Substitutions in a nanobody against a PepSY domain-containing protein

Target, a PepSY domain-containing protein from Bdellovibrionota: MKKVIIGSLLFASSLALAAKSADMASKFVPNSKVVHETSKEVKMQTDHGSLIDIEFGMDGAFNEASGTNVDKDVFNPPDKMLTLKDAVAAAKKAGKNPVGKWSLEKGTLTGWAYEFQGFENGKEMEYVIDAKSGELKKAKKD

Starting nanobody, numbered sequentially along its chain: DVQLQASGGGSVQAGGSLRLSCVASQNLSSTWRIGWYRQVPGSQRERVALISILGTYYAGSVEGRFTISRDNAKNSIYLQMNNLKPEDSAVYYCRARKSGDYWGQGTQVTVSS

Predicted complex (target, then binder):
Amino acid sequence: MKKVIIGSLLFASSLALAAKSADMASKFVPNSKVVHETSKEVKMQTDHGSLIDIEFGMDGAFNEASGTNVDKDVFNPPDKMLTLKDAVAAAKKAGKNPVGKWSLEKGTLTGWAYEFQGFENGKEMEYVIDAKSGELKKAKKD
Amino acid sequence: DVQLQASGGGSVQAGGSLRLSCVASQNLSSTWRIGWYRQVPGSQRERVALISILGTYYAGSVEGRFTISRDNAKNSIYLQMNNLKPEDSAVYYCRARKSGDYWGQGTQVTVSS
């Protein structure tokens, strides 16, 4: 006779998903600690004091990451995407110099891409680097 | 700092439509990452829709039914919600990110069968 323990299974599944998300996030961001975790969102504090935010979908798949210190942050995404370091190097090869904030997410226009902030001639710029090829897809003045 | 004011929630029967609005206290240029999230009490917050210079994103449960848009001249973002289902009942929050990370106050959407 199967007992009605659906509530316990849902609770355990939610905790298991949060732990899985935190484990994945810890692999993406070495030398860091988890400072907030749910099944959908993990915040990692880096050894240099910045935060990297990682969001997950309903199935536990990686959806998005963002950080604030492109020069010191380390991020190693899944699915053979470029690391943050390699994406920054790709931007520099295209003549763009990322500063400060960065993000990695997927959009209908670009696929998976890094977004970087930059400055040119005193103007704020946004750079879009393809997360798999390193191609500069956009350089847009704010 | 950016203040976001969400509105447009309410009660509707299944199959109905609602349009959520979120007005920002300052210019939200096209480089802002703007989204809608929802939360049912006792559950975790879920990303519903995002618009940015990368294009759009929709959660699979709302794709084809919901449309995110923005009007930069009015500092506003919108979520058009069509063919609403009871499962869409939640508090909806707008979020805008660029130099900072800002959340609006929630607006309740209730869909009755």
């Amino acid at each position: 006779m199967k007992k009605v323990i659906i509530g316990s299974l849902l609770f355990a599944s939610s905790l298991a998903l949060a732990a899985k998300s935190a484990d994945m996030a810890s692999k993406f961001v070495p030398n860091s600690k988890v400072v907030h975790e749910t099944s959908k969102e993990v915040k990692m504090q880096t050894d240099h004091g910045s935060l990297i935010d990682i969001e997950f979908g309903m199935d536990g798949a990686f959806n998005e990451a963002s950080g604030t210190n492109v020069d010191k942050d380390v991020f190693n995404p899944p699915d053979k995407m470029l690391t943050l370091k390699d994406a920054v190097a790709a931007a520099k090869k295209a003549g763009k110099n990322p500063v400060g904030k960065w993000s990695l997410e997927k959009g209908t226009l670009t696929g998976w891409a890094y977004e970087f902030q930059g400055f040119e001639n005193g103007k704020e710029m946004e750079y879009v680097i393809d997360a798999k090829s390193g191609e500069l897809k956009k350089a847009k003045k704010d | 700092d950016v203040q976001l004011q969400a509105s447009g929630g309410g009660s509707v029967q299944a199959g109905g439509s609602l349009r959520l609005s979120c007005v920002a206290s300052q210019n939200l240029s096209s480089t802002w990452r703007i989204g809608w999230y929802r939360q049912v009490p006792g559950s975790q917050r879920e990303r519903v829709a995002l618009i940015s210079i990368l294009g759009t994103y929709y959660a699979g449960s709302v794709e084809g039914r919901f449309t995110i848009s923005r009007d930069n001249a009015k500092n506003s973002i919108y979520l058009q919600m069509n063919n609403l289902k009871p499962e869409d009942s939640a508090v909806y929050y707008c979020r805008a990110r660029k130099s900072g990370d800002y959340w609006g106050q929630g607006t309740q959407v209730t869909v009755s069968s």

All structures and effects on binding described here come from computer prediction, not laboratory measurement.

1. Problem: Is it true that T31F and S52F would leave binding to the target unaffected? Solution: No, predicted binding drops sharply. In the starting binder, Thr31 of CDR1 rests against target Glu126 and Asp142 and hydrogen-bonds to the latter, while Ser52 of CDR2 grazes target Glu105 and Glu115. The variant has no reliable modelled placement. Large nonpolar rings may suit these acidic surroundings poorly, though neither can be blamed alone. The starting design stays.

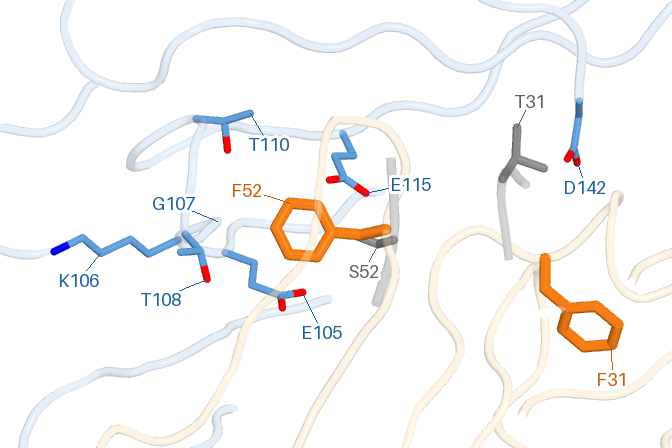
T31F and S52F near target Glu105, Glu115 and Asp142, with old side chains gray, new ones orange and target residues blue. Here and below, any dashes link polar atoms that lie close in one sampled model; the text follows the consensus of the predictions, so the two can differ.

2. Problem: Does the L54H and G55W variant weaken or strengthen the binder's association with the target? Solution: It weakens the predicted association greatly and is dropped. In CDR2, Leu54 lies against target Glu105, Thr110, Ala113, Glu115 and Val128, and its backbone pairs with that of target Thr108 and Leu109, which the binder's Gly55 skims. The variant cannot be positioned with confidence, perhaps because the added bulk prevents this close backbone approach.

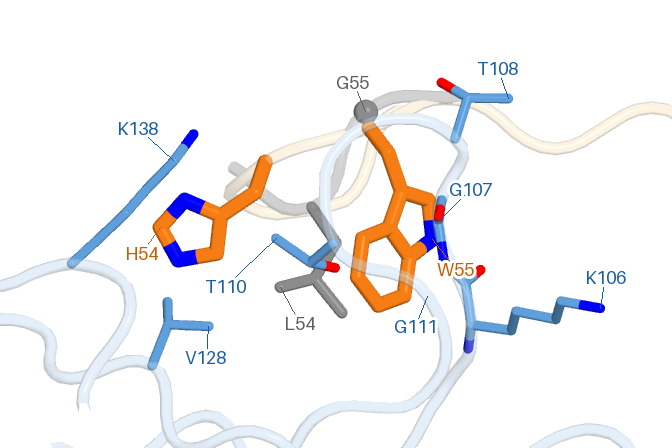
L54H and G55W, overlaid on the earlier pose, beside target Thr108, Thr110 and Val128.

3. Problem: Can you tell me how binding shifts, if at all, with S30D and I53L? Solution: It shifts upward in the prediction. The binder's Ser30 hydrogen-bonds to target Lys140, which Asp30 only brushes despite its complementary charge. Like Ile53, Leu53 meets target Val128 and makes a backbone hydrogen bond to Lys138, but it trades packing against target Glu115 and Glu126 for Lys140. Binder Thr31 also settles against that lysine. A better fit around it may explain the gain, and both substitutions are carried forward.

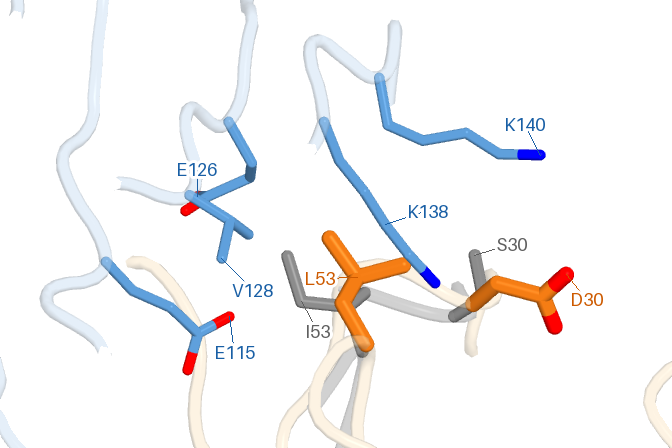
S30D and I53L with target Glu126, Val128, Lys138 and Lys140.

4. Problem: Do W32P and L53I make the binder–target association less stable? Solution: Yes, it is predicted to be far less stable, and neither is kept. Binder Trp32 has only a glancing contact with target Asp142, while binder Leu53 leans on target Val128 and Lys140. The variant yields no trustworthy complex. Because the starting design tolerates Ile53, suspicion falls more on proline, which could distort CDR1, but it is not tested alone.

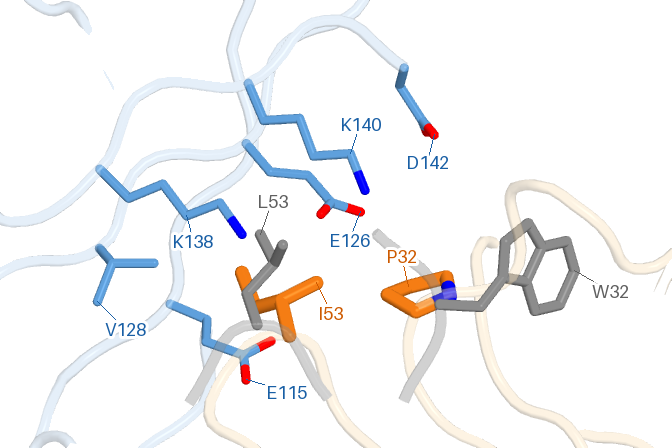
W32P and L53I near target Val128, Lys140 and Asp142.

5. Problem: I only have budget for variants that improve binding. Does T56K with G100Q qualify? Solution: It doesn't; predicted binding goes down. In CDR2, Lys56 preserves the backbone hydrogen bonds to target Thr108 but loses the one made by the Thr56 side chain. In CDR3, Gln100 is as marginal a neighbor of target Lys101 as glycine is. The missing hydroxyl is a plausible cause, though the two substitutions are not separated.

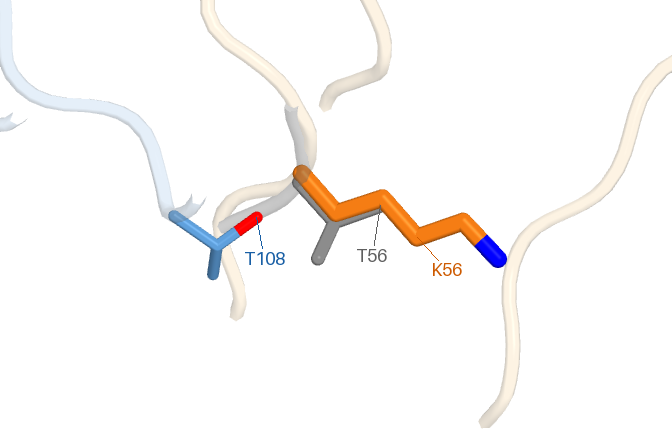
T56K beside target Thr108.

6. Problem: Is it true that L53H and L54I would leave binding unaffected? Solution: No, computed binding falls steeply, so the pair is discarded. The binder's two leucines together cover a patch that includes target Thr110, Ala113, Val128 and Lys140, and both make backbone hydrogen bonds. No dependable arrangement emerges for the variant. A polar ring at 53 or altered branching at 54 could spoil the fit.

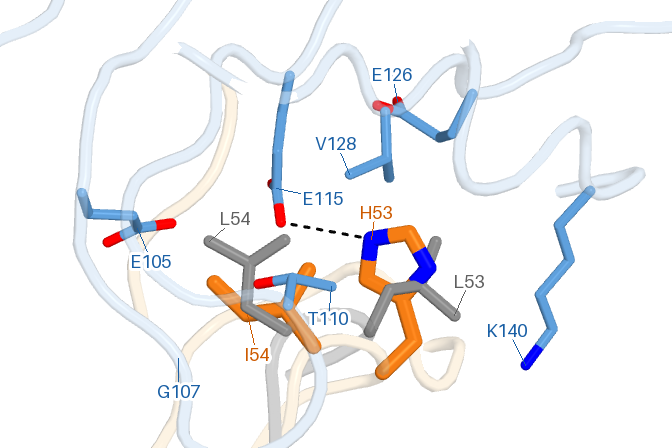
L53H and L54I among target Glu105, Thr110, Val128 and Lys140.

7. Problem: Does the T31N and G100P variant weaken or strengthen the association? Solution: It weakens it markedly in the model and is set aside. Binder Asn31 still touches target Glu126, but lacks threonine's packing against target Lys140 and Asp142 and its hydrogen bond to Asp142. Binder Pro100 loses glycine's faint contact with target Lys101. Other contacts rearrange, including the loss of a hydrogen bond from binder Thr56 to target Thr108. Either a looser hold at 31 or a constrained CDR3 could be responsible.

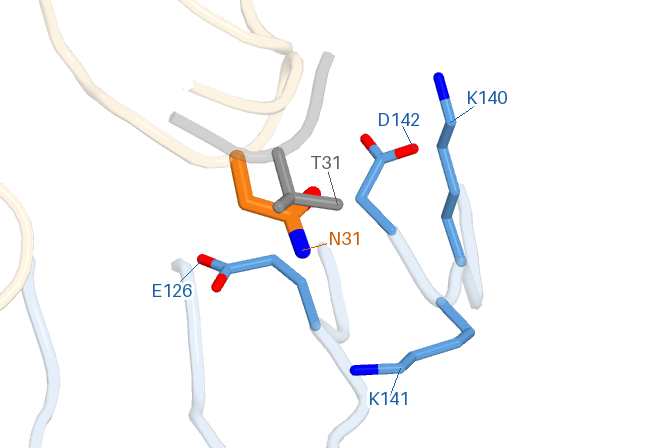
T31N with target Glu126, Lys140 and Asp142.

8. Problem: How does binding shift, if at all, with the L53Q variant? Solution: Predicted binding shifts far downward. Binder Gln53 retains the contacts with target Val128 and Lys138 and adds a hydrogen bond to Glu126, yet neither it nor binder Thr31 now packs against target Lys140. This single substitution suggests that nonpolar packing here is worth more than an extra hydrogen bond, although contacts also change elsewhere. Leucine stays.

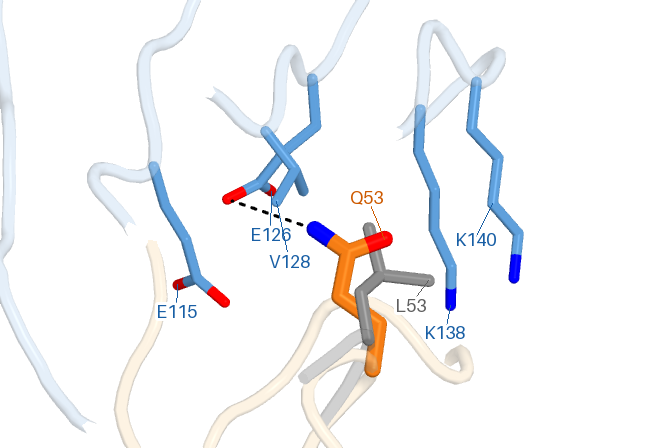
L53Q beside target Glu126, Val128, Lys138 and Lys140.

9. Problem: Does G55Y make the association less stable? Solution: Yes, much less stable by prediction. Binder Gly55 scarcely contacts target Thr108 and Leu109, yet with tyrosine the binder's placement becomes uncertain. Glycine probably supplies clearance or a backbone shape that CDR2 needs beside this target loop, which would also fit the result with tryptophan in step 2. Glycine is retained.

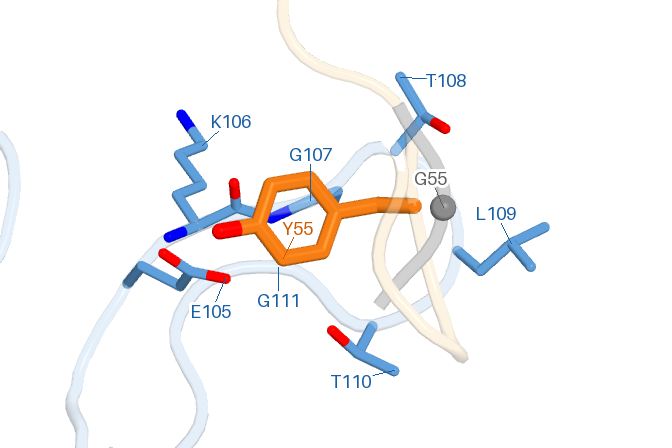
G55Y, overlaid on the earlier pose, along target residues Glu105 to Gly111.

10. Problem: My budget covers only variants that improve binding. Does L54V with K98R qualify? Solution: It qualifies; predicted binding goes up. The binder's smaller Val54 gives up target Ala113 and Val128 but meets Gly107 and adds a backbone hydrogen bond to Thr110. In CDR3, Arg98 keeps lysine's salt bridges to target Glu124 and Asp142 and adds Glu126, as its broad guanidinium group allows. Binder Ser52 and Ser99 gain hydrogen bonds to target Glu105 and Gln117, respectively. Either substitution may drive the gain, and both join the best design so far.

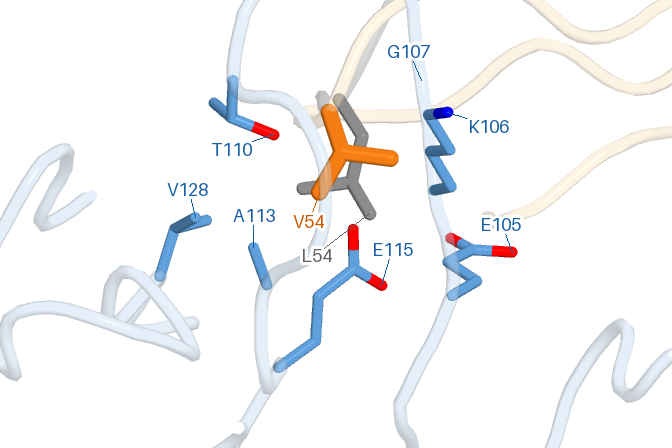
L54V among target Glu105, Gly107, Thr110 and Glu115.

11. Problem: Is it true that R33G and L53V would leave binding unaffected? Solution: No, it is expected to drop heavily, and neither is adopted. Binder Arg33 forms salt bridges with target Glu64, Glu105 and Glu115, while binder Leu53 now lies against target Glu126, Val128, Lys138 and Lys140. The variant finds no convincing position. Glycine removes the charge facing an acidic cluster and valine has less reach than leucine, so both could contribute.

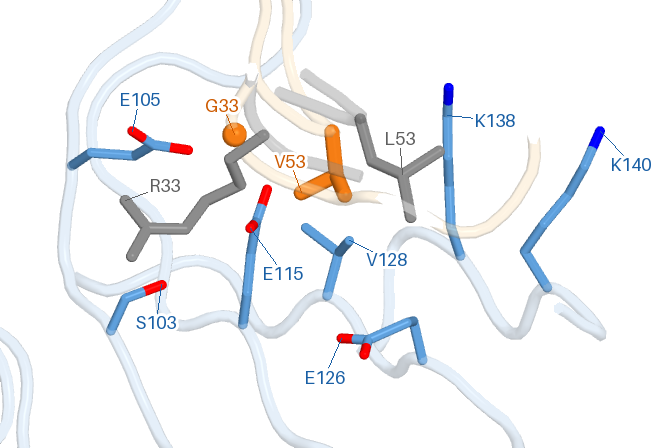
R33G and L53V, overlaid on the earlier pose, near target Glu105, Glu115 and Val128.

12. Problem: Does the V54L and S99V variant weaken or strengthen the association? Solution: It weakens the modelled association and is not kept. Binder Leu54 regains target Ala113 and Val128 but loses Gly107 and the backbone bonds to Thr110. Binder Val99 lacks serine's hydrogen bond to target Gln117 and its backbone bond to Lys101. This is consistent with a smaller residue at 54 fitting the target loop better, but the loss at 99 could equally explain it.

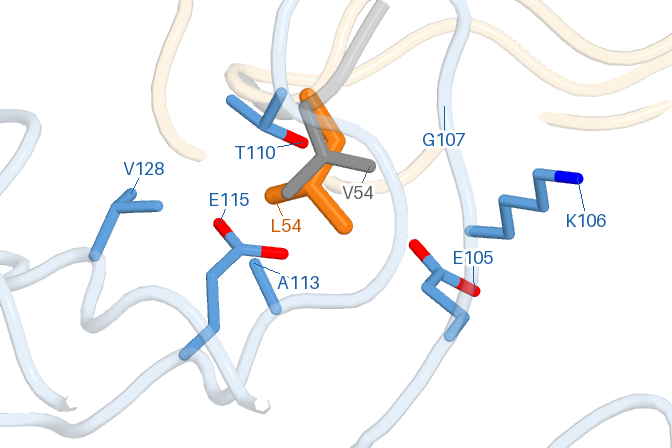
V54L with target Gly107, Thr110, Ala113 and Val128.

13. Problem: Could you tell me how binding shifts, if at all, with D30M and L53R? Solution: It shifts far downward in the prediction. In the best design so far, Asp30 forms a salt bridge with target Lys140, and binder Leu53 sits against target Val128, Lys138 and Lys140. The variant's complex is too uncertain to read. Removing a negative charge and adding a positive one near these lysines may be unfavorable. Both substitutions are left behind.

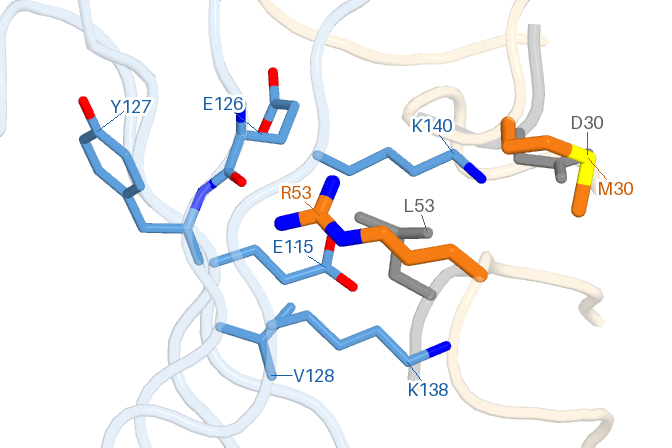
D30M and L53R, overlaid on the earlier pose, near target Val128, Lys138 and Lys140.

14. Problem: Do L50M and T56S make the association less stable? Solution: No, predicted stability is about the same. In CDR2, Met50 packs against target Glu105, which leucine only grazes, and Ser56 preserves threonine's hydrogen bonds to target Thr108. Alongside step 5, this suggests that a small hydroxyl-bearing side chain is enough at 56. With no clear gain, the best design so far is unchanged.

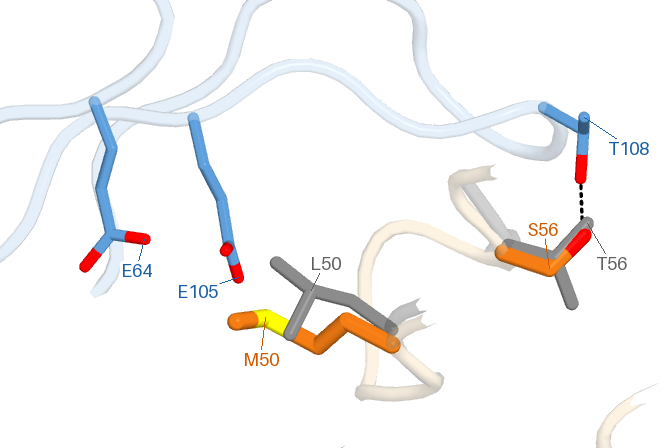
L50M and T56S with target Glu64, Glu105 and Thr108.

15. Problem: I can only afford variants that improve binding. Does T31Y qualify? Solution: It doesn't; computed binding goes down a long way. Binder Thr31 nestles among target Glu126, Lys140 and Asp142, hydrogen-bonding to the last. Tyrosine alone leaves the binder without a credible placement. It also carries a hydroxyl, but on a ring that is probably too large here, as phenylalanine may be in step 1.

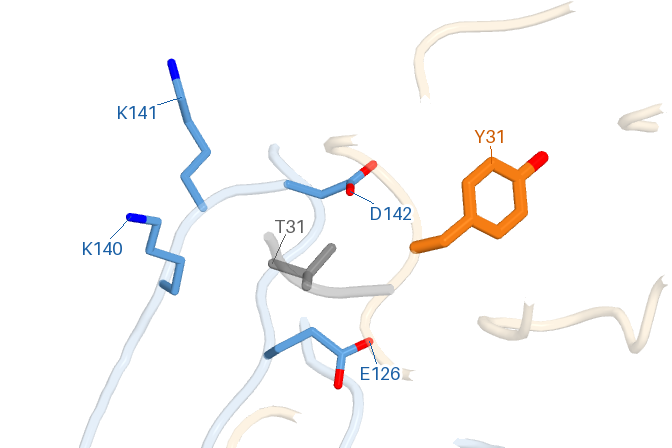
T31Y, overlaid on the earlier pose, beside target Glu126, Lys140 and Asp142.

16. Problem: Is it true that L50G and R98F would leave binding unaffected? Solution: No, predicted binding drops, and the pair is rejected. Binder Phe98 still rests on target Asp142 but cannot form arginine's salt bridges to target Glu124, Glu126 and Asp142. Binder Gly50 loses leucine's light contact with target Glu64 and Glu105. The lost charge pairing is a likely cause, although glycine might also loosen the binder's own structure.

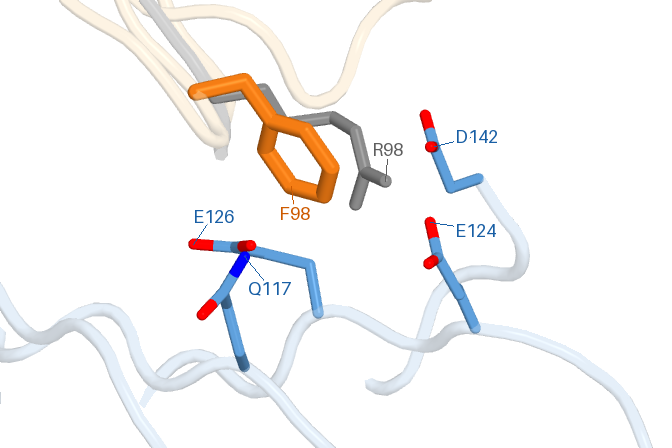
R98F facing target Gln117, Glu124, Glu126 and Asp142.

17. Problem: Does the T31R and R98K variant weaken or strengthen the association? Solution: It weakens it, by prediction, and is not carried forward. Binder Arg31 forms salt bridges with target Glu124, Glu126 and Asp142, the former partners of binder Arg98, while Lys98 keeps only Glu124. Threonine's packing against target Lys140 disappears, as do hydrogen bonds from binder Ser29 and Ser99 to target Asp142 and Gln117. The acidic patch seems merely to change partners at the expense of neighboring contacts.

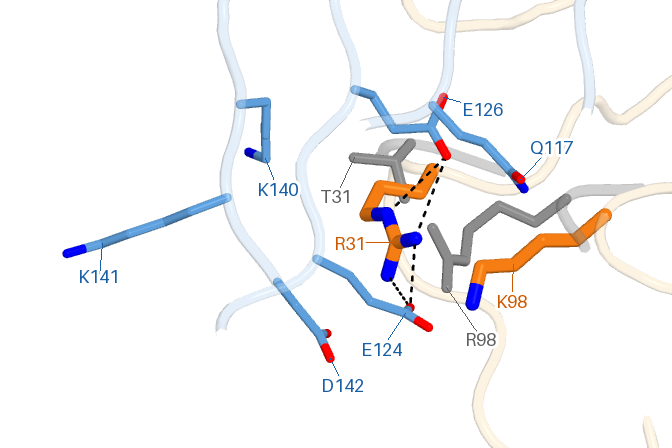
T31R and R98K around target Glu124, Glu126, Lys140 and Asp142.

18. Problem: How does binding shift, if at all, with Y57N? Solution: Predicted binding shifts upward, and the substitution is kept. In CDR2, Tyr57 only skims target Asn63 and Lys106, whereas Asn57 hydrogen-bonds to the backbone of Lys106. Binder Leu50 gains packing against target Glu105, although binder Arg33 loses its salt bridge to target Glu115. The short amide plausibly helps by extending the hydrogen bonds that tie CDR2 to this stretch of the target.

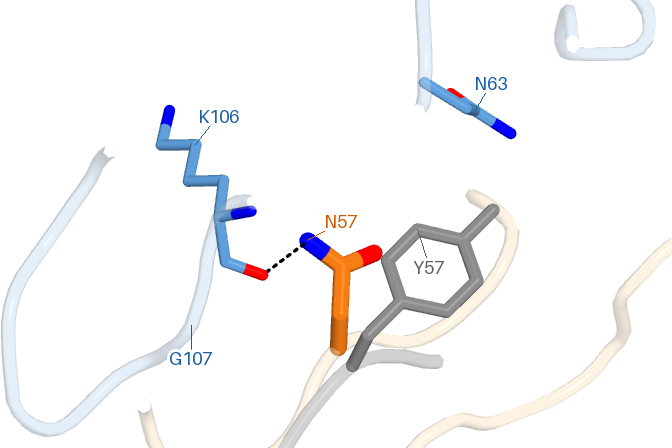
Y57N beside target Asn63, Lys106 and Gly107.

The best design overall carries S30D, I53L, L54V, Y57N and K98R. Its interface is modelled with confidence, and it is predicted to bind far better than the starting nanobody.

Final sequence: DVQLQASGGGSVQAGGSLRLSCVASQNLSDTWRIGWYRQVPGSQRERVALISLVGTNYAGSVEGRFTISRDNAKNSIYLQMNNLKPEDSAVYYCRARRSGDYWGQGTQVTVSS

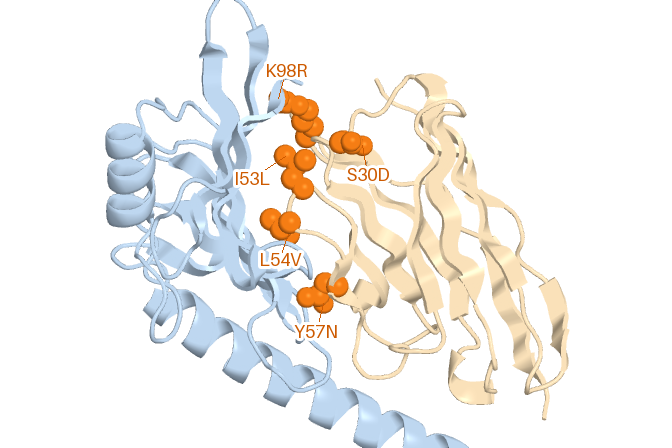
The whole final complex, with the target pale blue, the binder pale orange and side chains that differ from the start as orange spheres.

The predictions favor a binder that meets this target's acidic surface with positive charge. Binder Arg33 pairs with target Glu64 and Glu105, and binder Arg98 with target Glu124, Glu126 and Asp142. The binder's Arg47, Arg95 and Arg97 add salt bridges around target Glu55 and Glu64, though no step tests them. Near target Lys140 the charges reverse, and the binder supplies Asp30.

In CDR2, the predictions favor a close fit: leucine at 53 against target Val128 and Lys140, a compact valine at 54 whose backbone pairs with target Thr108 to Thr110, glycine at 55, threonine or serine at 56, and asparagine at 57. Elsewhere on the binder they favor threonine at 31 and, less certainly, serine at 99. Several of these preferences rest on paired substitutions.

The clearest things to avoid, each predicted to be very costly on its own, are tyrosine at binder position 31 or 55 and glutamine at 53. Paired substitutions also caution against proline at 32 or 100, removing the charge at 33 or 98, and adding salt bridges that only displace existing ones.